The target was a Halobacterial output domain-containing protein from Haloterrigena, possibly a single domain of it, with the sequence: MSRSQSSPITTEVVKEVAEQENVEPVELPPLYNAVDPASLEDLFDSSNSDVQVTFSYLEYQITVSDSGSIEVSLTQ

The starting binder was an antibody Fv, numbered here sequentially along each chain: VH: QVQLQESGPGLVAPSQSLSITCTVSGFSLLRYNVNWVRQPPGKGLEWLGMISNNGRKSYNSALKSRLSISKDNSKSQVFLKMNSLHTDDTARYYCARLGYDSLGYWGQGTTLTVSS VL: DIVLTQSPASLSASVGETVTITCRASGNIRDLLAWYQQKQGKSPQLLVYSADELADGVPSRFSGSGSGTQYSLKINSLQPEDFGSYYCQHVTRYVVTFGGGTKLEIK

The site centered on the target's stretch from Glu24 to Asn33, where two glutamates lay among mostly nonpolar residues, and extended to Val14, Lys15, Glu41 and Glu59. The heavy chain covered target Val14 and much of Glu27 to Asn33, while the light chain met Glu24 to Val26 and reached Lys15, Tyr32 and Glu41. All structures, and all gains or losses in binding, were computed rather than measured. Each variant was made from, and compared with, the working design, the best obtained up to that point.

The first variant changed heavy-chain tyrosine 100 to arginine in CDR-H3. The tyrosine had packed against target Val14 and shared a backbone hydrogen bond with Leu28. The variant was predicted to bind far more weakly and was discarded. No reliable bound arrangement emerged, so the cause could only be inferred: a flexible, charged side chain probably replaced the ring poorly on this largely nonpolar surface.

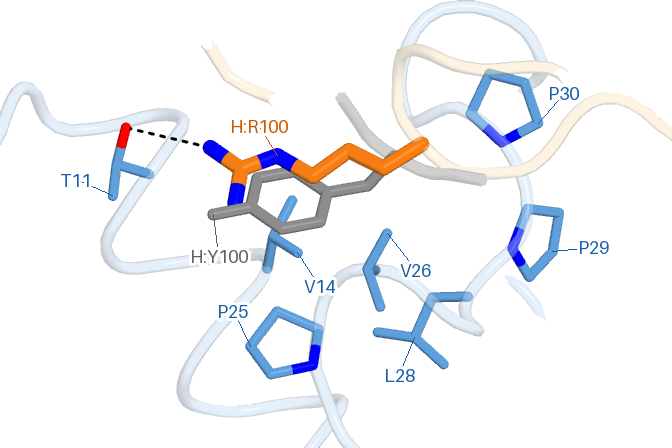
Heavy-chain tyrosine 100 to arginine near target Val14, Pro25 and Leu28, with the old side chain gray, the new one orange and target residues blue. In every panel, a dashed line is a polar contact in that particular model; some don't hold up in repeat predictions, and the text doesn't count them.

Light-chain alanine 55 to lysine altered a CDR-L2 residue with no stable target contact. The substitution was computed to be favorable and entered the working design. Lys55 formed a salt bridge with target Glu24 and packed on Val26. Light-chain Tyr49 also gained packing on Glu24, and light-chain Asp56 made a backbone hydrogen bond to it, although this brought two negative charges close together. The likely benefit was a side chain long enough to reach surface that alanine had left uncovered.

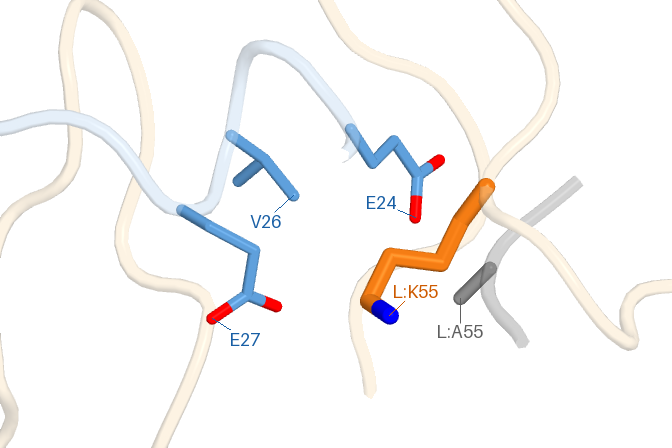
Light-chain alanine 55 to lysine, with target Glu24, Val26 and Glu27.

In CDR-H2, heavy-chain asparagine 53 to aspartate replaced a side chain that rested against target Asn33. This variant scored level with the working design and was not kept. The aspartate only grazed target Asn33, suggesting that the original contact contributed little.

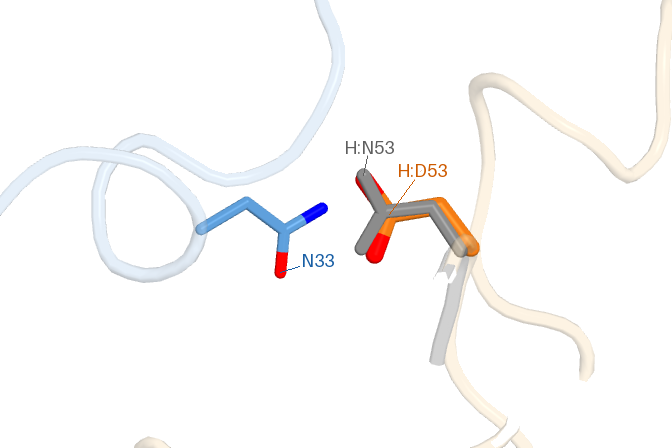
Heavy-chain asparagine 53 to aspartate, beside target Asn33.

Light-chain arginine 30 to glycine removed a CDR-L1 side chain that packed on target Glu41 and formed salt bridges with Asp42 and Asp45. Predicted binding was essentially unchanged, and arginine stayed. Glycine made no lasting contact, and light-chain Tyr94 took over from light-chain Arg93 in packing on target Tyr32. Salt bridges at an interface's edge compete with water, which may explain why these were dispensable.

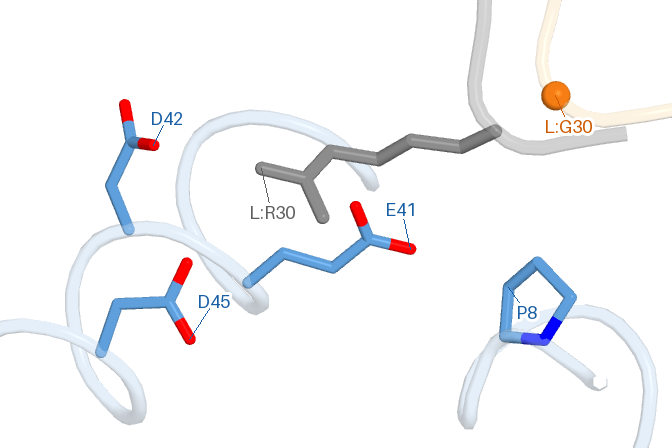
Light-chain arginine 30 to glycine, with target Glu41, Asp42 and Asp45.

Heavy-chain tyrosine 100 to lysine again replaced the ring lying on target Val14, at the position whose backbone bonded to Leu28. The variant scored below the working design and was dropped. Lysine kept the backbone bond, hydrogen-bonded to target Thr11 and packed on Thr11, Val14 and Pro25, but heavy-chain Asn33 lost its packing on target Pro30. These new contacts evidently did not compensate, perhaps because a slender, charged chain filled the space less well than a rigid ring.

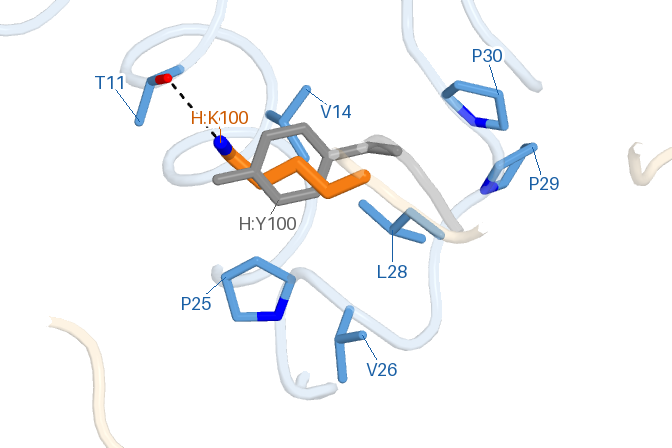
Heavy-chain tyrosine 100 to lysine, among target Thr11, Val14, Pro25 and Leu28.

Heavy-chain arginine 56 to phenylalanine changed a CDR-H2 residue that only brushed target Tyr32. The substitution was computed to be neutral and was set aside. Phenylalanine found no consistent contact, so the position probably lay too far out for a ring to help.

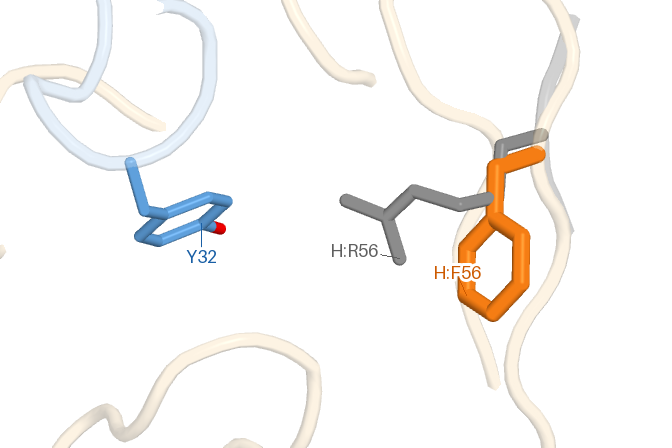
Heavy-chain arginine 56 to phenylalanine, near target Tyr32.

The next variant combined heavy-chain serine 102 to alanine with heavy-chain glycine 104 to asparagine, both in CDR-H3. The serine had scarcely reached target Val26, and the glycine had no regular contact. The pair was predicted to bind more tightly, and both were carried forward. Ala102 remained marginal, whereas Asn104 packed on Val26 and hydrogen-bonded to its backbone. An amide meeting an available backbone group offered a plausible explanation, but neither substitution was tested alone, so the gain could be assigned only to the pair.

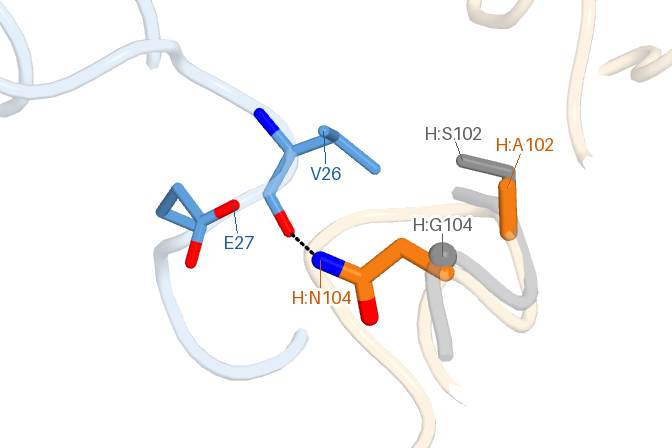
Heavy-chain serine 102 to alanine and glycine 104 to asparagine, with target Val26 and Glu27.

Light-chain lysine 55 to tyrosine exchanged the residue that paired with target Glu24 and packed on Val26. The two designs scored about equally, and lysine was retained. Tyrosine packed on Glu24 and Val26 and hydrogen-bonded to target Glu27, while light-chain Asp56 lost its packing on Glu24. Reaching this patch with a large, polar-tipped side chain therefore seemed to matter more than positive charge.

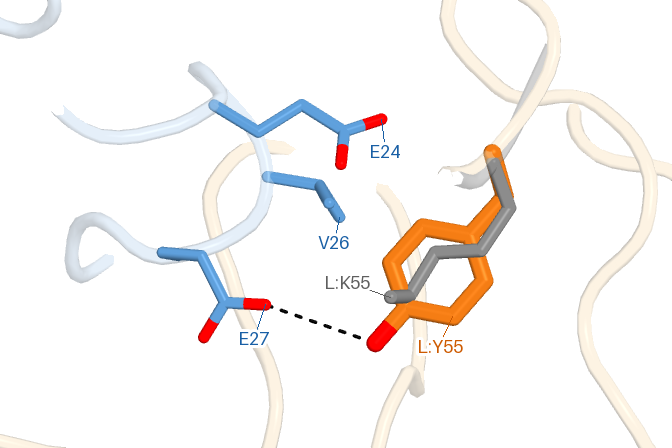
Light-chain lysine 55 to tyrosine, with target Glu24, Val26 and Glu27.

In CDR-H1, heavy-chain tyrosine 32 to phenylalanine removed the hydroxyl from a residue that hydrogen-bonded to the backbone of target Glu27 and packed on Leu28 and Pro29. No clear change in binding was predicted, and the substitution was not adopted. Phenylalanine packed on all three residues without the hydrogen bond, and light-chain Arg93 lost packing on target Asp36. The ring appeared sufficient here.

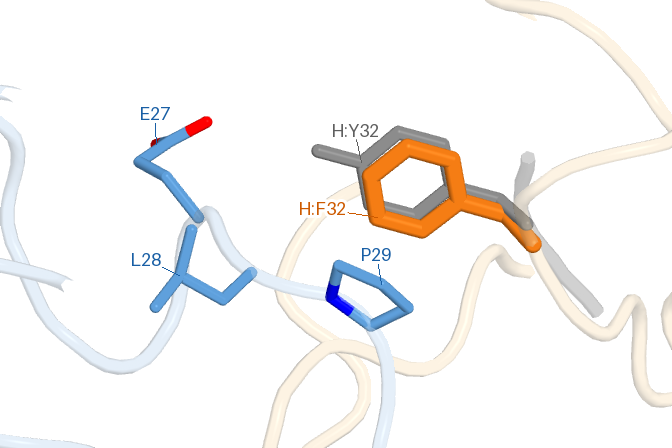
Heavy-chain tyrosine 32 to phenylalanine, against target Glu27, Leu28 and Pro29.

Light-chain tyrosine 49 to phenylalanine made the same change in a framework residue that hydrogen-bonded to target Glu24 and lay across Glu24, Pro25 and Val26. It scored on a par with the working design, which kept its tyrosine. The packing survived, and the hydrogen bond was apparently expendable. Elsewhere, light-chain Arg30 lost a salt bridge with target Asp42, and light-chain Arg93 again lost packing on Asp36.

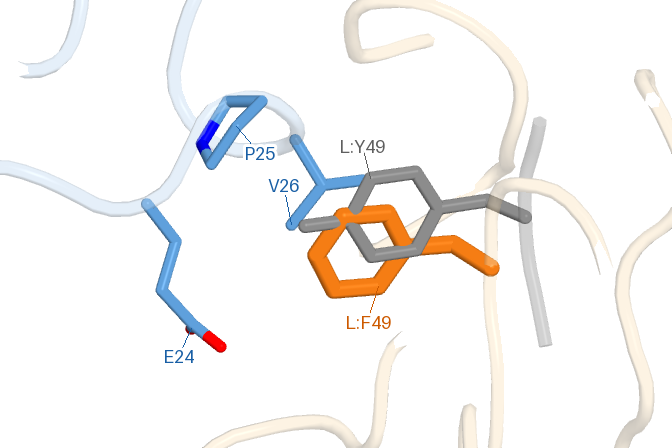
Light-chain tyrosine 49 to phenylalanine, over target Glu24, Pro25 and Val26.

Heavy-chain asparagine 33 to aspartate altered a CDR-H1 residue that hydrogen-bonded to target Tyr32 and Asn33. This variant scored above the working design and replaced it. Aspartate kept both bonds and added packing on target Tyr32. That tyrosine also gained a hydrogen bond from light-chain Arg93 to its backbone and packing from light-chain Tyr94. A carboxylate is a stronger hydrogen-bond acceptor than an amide, and it may have steadied the tyrosine between the two chains.

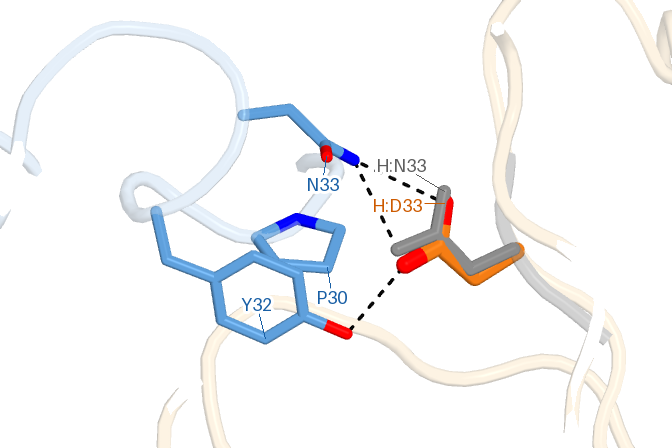
Heavy-chain asparagine 33 to aspartate, with target Pro30, Tyr32 and Asn33.

Heavy-chain leucine 30 to threonine changed a CDR-H1 residue without a persistent target contact. The computed effect was negligible, and leucine remained. Threonine did not engage the target either, which probably accounted for the result.

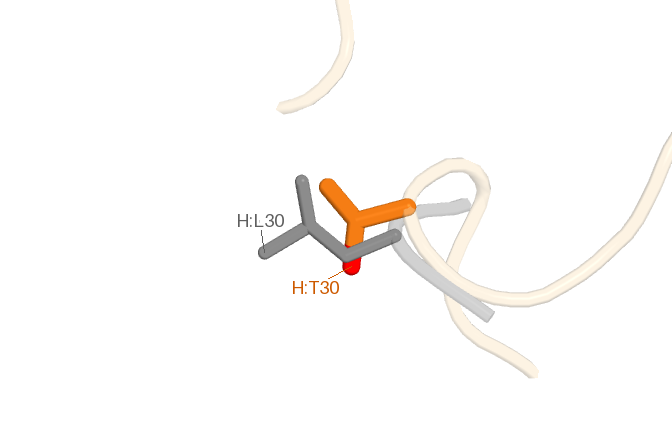
Heavy-chain leucine 30 to threonine, with no target residue close enough to be drawn.

Light-chain arginine 30 to glycine was then tried in the updated working design, where the arginine only skimmed target Pro8 and Glu41. It was again computed to be neutral and was not kept. Glycine retained a faint contact with Pro8, and light-chain Tyr49 lost packing on target Glu24. The shifting partners of Arg30 across designs suggested a loose, peripheral role.

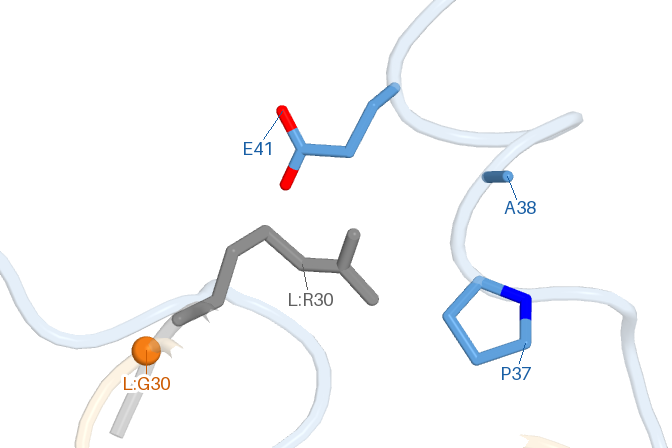
Light-chain arginine 30 to glycine, near target Pro37, Ala38 and Glu41.

Light-chain leucine 32 to valine shortened a CDR-L1 side chain that had no firm contact with the target. The variant scored much like the working design and was passed over. Valine also stayed clear of the target, so the smaller size presumably cost the interface nothing.

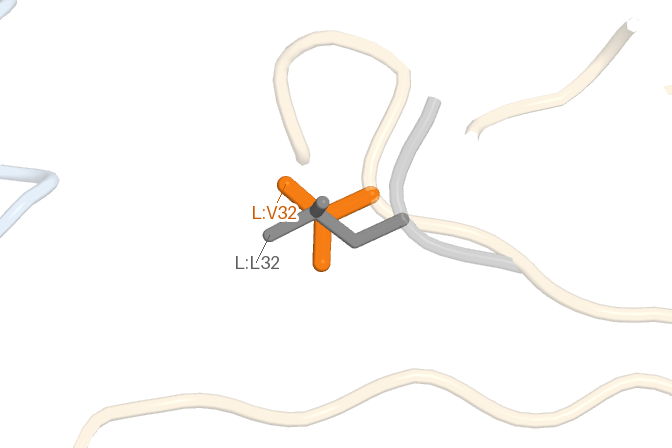
Light-chain leucine 32 to valine, with no target residue within drawing range.

Light-chain aspartate 56 to proline replaced the CDR-L2 residue that packed on target Glu24 and bonded to it through the backbone, despite their like charges. Predicted binding held steady, and aspartate was retained. Proline still packed on Glu24 but, lacking a backbone NH, lost the hydrogen bond. Light-chain Lys55 lost its salt bridge with Glu24 and its packing on Val26, and light-chain Tyr49 lost packing on Glu24. Relief of the charge repulsion may have offset these losses.

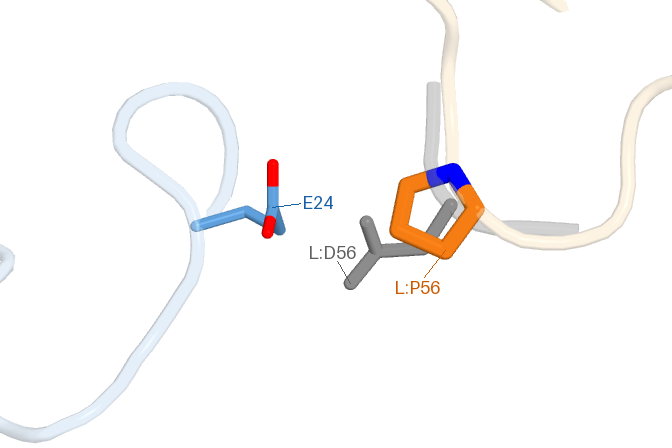
Light-chain aspartate 56 to proline, beside target Glu24.

Heavy-chain tyrosine 100 to aspartate replaced a residue that by then hydrogen-bonded to target Thr11, packed on Thr11, Val14 and Leu31, and kept its backbone bond with Leu28. The substitution was computed to be strongly unfavorable and was rejected. As with arginine, no dependable complex was obtained. Since charges of both signs had fared poorly, the likeliest explanation was the loss of a broad, uncharged ring against nonpolar residues.

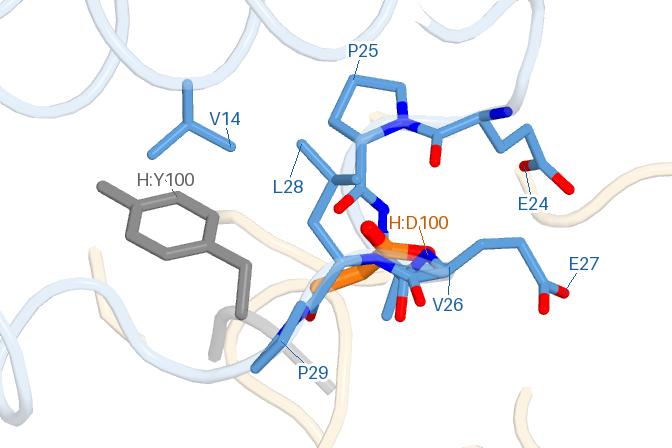
Heavy-chain tyrosine 100 to aspartate, laid onto the earlier design's pose, with target Val14, Pro25 and Leu28.

Heavy-chain asparagine 53 to threonine changed a residue that packed on and hydrogen-bonded to target Asn33. The variant scored about the same as the working design and was not adopted. Threonine made only a glancing contact with target Asn33, and heavy-chain Arg97 lost its hydrogen bond to the backbone of target Glu27. Together with the aspartate variant, this suggested that position 53 was tolerant of small polar residues.

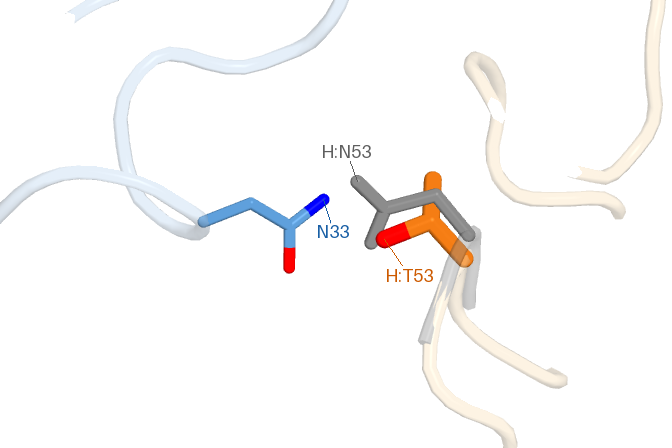
Heavy-chain asparagine 53 to threonine, beside target Asn33.

The best design overall carried light-chain Lys55 and heavy-chain Asp33, Ala102 and Asn104. It was predicted to bind far more tightly than the starting antibody, with a confidently modelled interface, and had the sequence: VH: QVQLQESGPGLVAPSQSLSITCTVSGFSLLRYDVNWVRQPPGKGLEWLGMISNNGRKSYNSALKSRLSISKDNSKSQVFLKMNSLHTDDTARYYCARLGYDALNYWGQGTTLTVSS VL: DIVLTQSPASLSASVGETVTITCRASGNIRDLLAWYQQKQGKSPQLLVYSADELKDGVPSRFSGSGSGTQYSLKINSLQPEDFGSYYCQHVTRYVVTFGGGTKLEIK

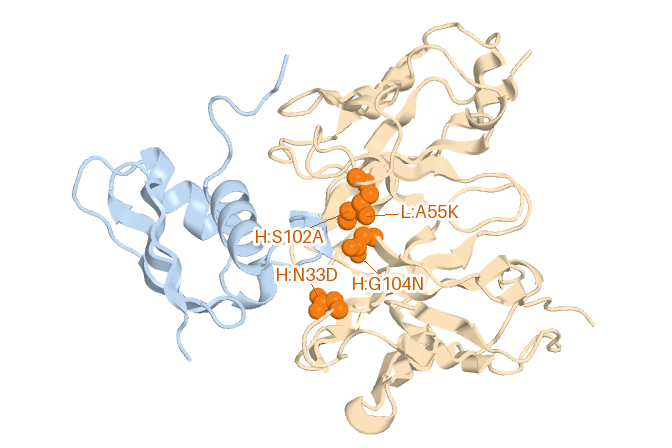
The final complex, with the target pale blue, the binder pale orange and the side chains that differ from the start as orange spheres.

Taken together, the predictions favored a binder that covered the target from Glu24 to Asn33 and placed heavy-chain Tyr100 against Thr11, Val14 and Leu31. Arginine, lysine and aspartate were all to be avoided at position 100, although other uncharged residues went untested. The predictions also favored aspartate at heavy-chain 33, facing target Tyr32 and Asn33; a long side chain, lysine or tyrosine, at light-chain 55, facing Glu24 and Val26; and heavy-chain Ala102 with Asn104 beside Val26. At heavy-chain 32 and light-chain 49, an aromatic ring sufficed without its hydroxyl.

The modelled interface also included heavy-chain Arg97 and Tyr105 at target Glu27, heavy-chain Leu98 on Pro30 and Tyr32, and salt bridges from heavy-chain Arg31 to Glu59, light-chain Glu53 to Lys15 and light-chain Arg93 to Asp36, but none of these positions was varied. The substitutions tried at heavy-chain 30, 53 and 56 and light-chain 30, 32 and 56 made little computed difference. Despite the site's many acidic residues, the predictions favored close packing and hydrogen bonding around its central stretch over positive charge for its own sake.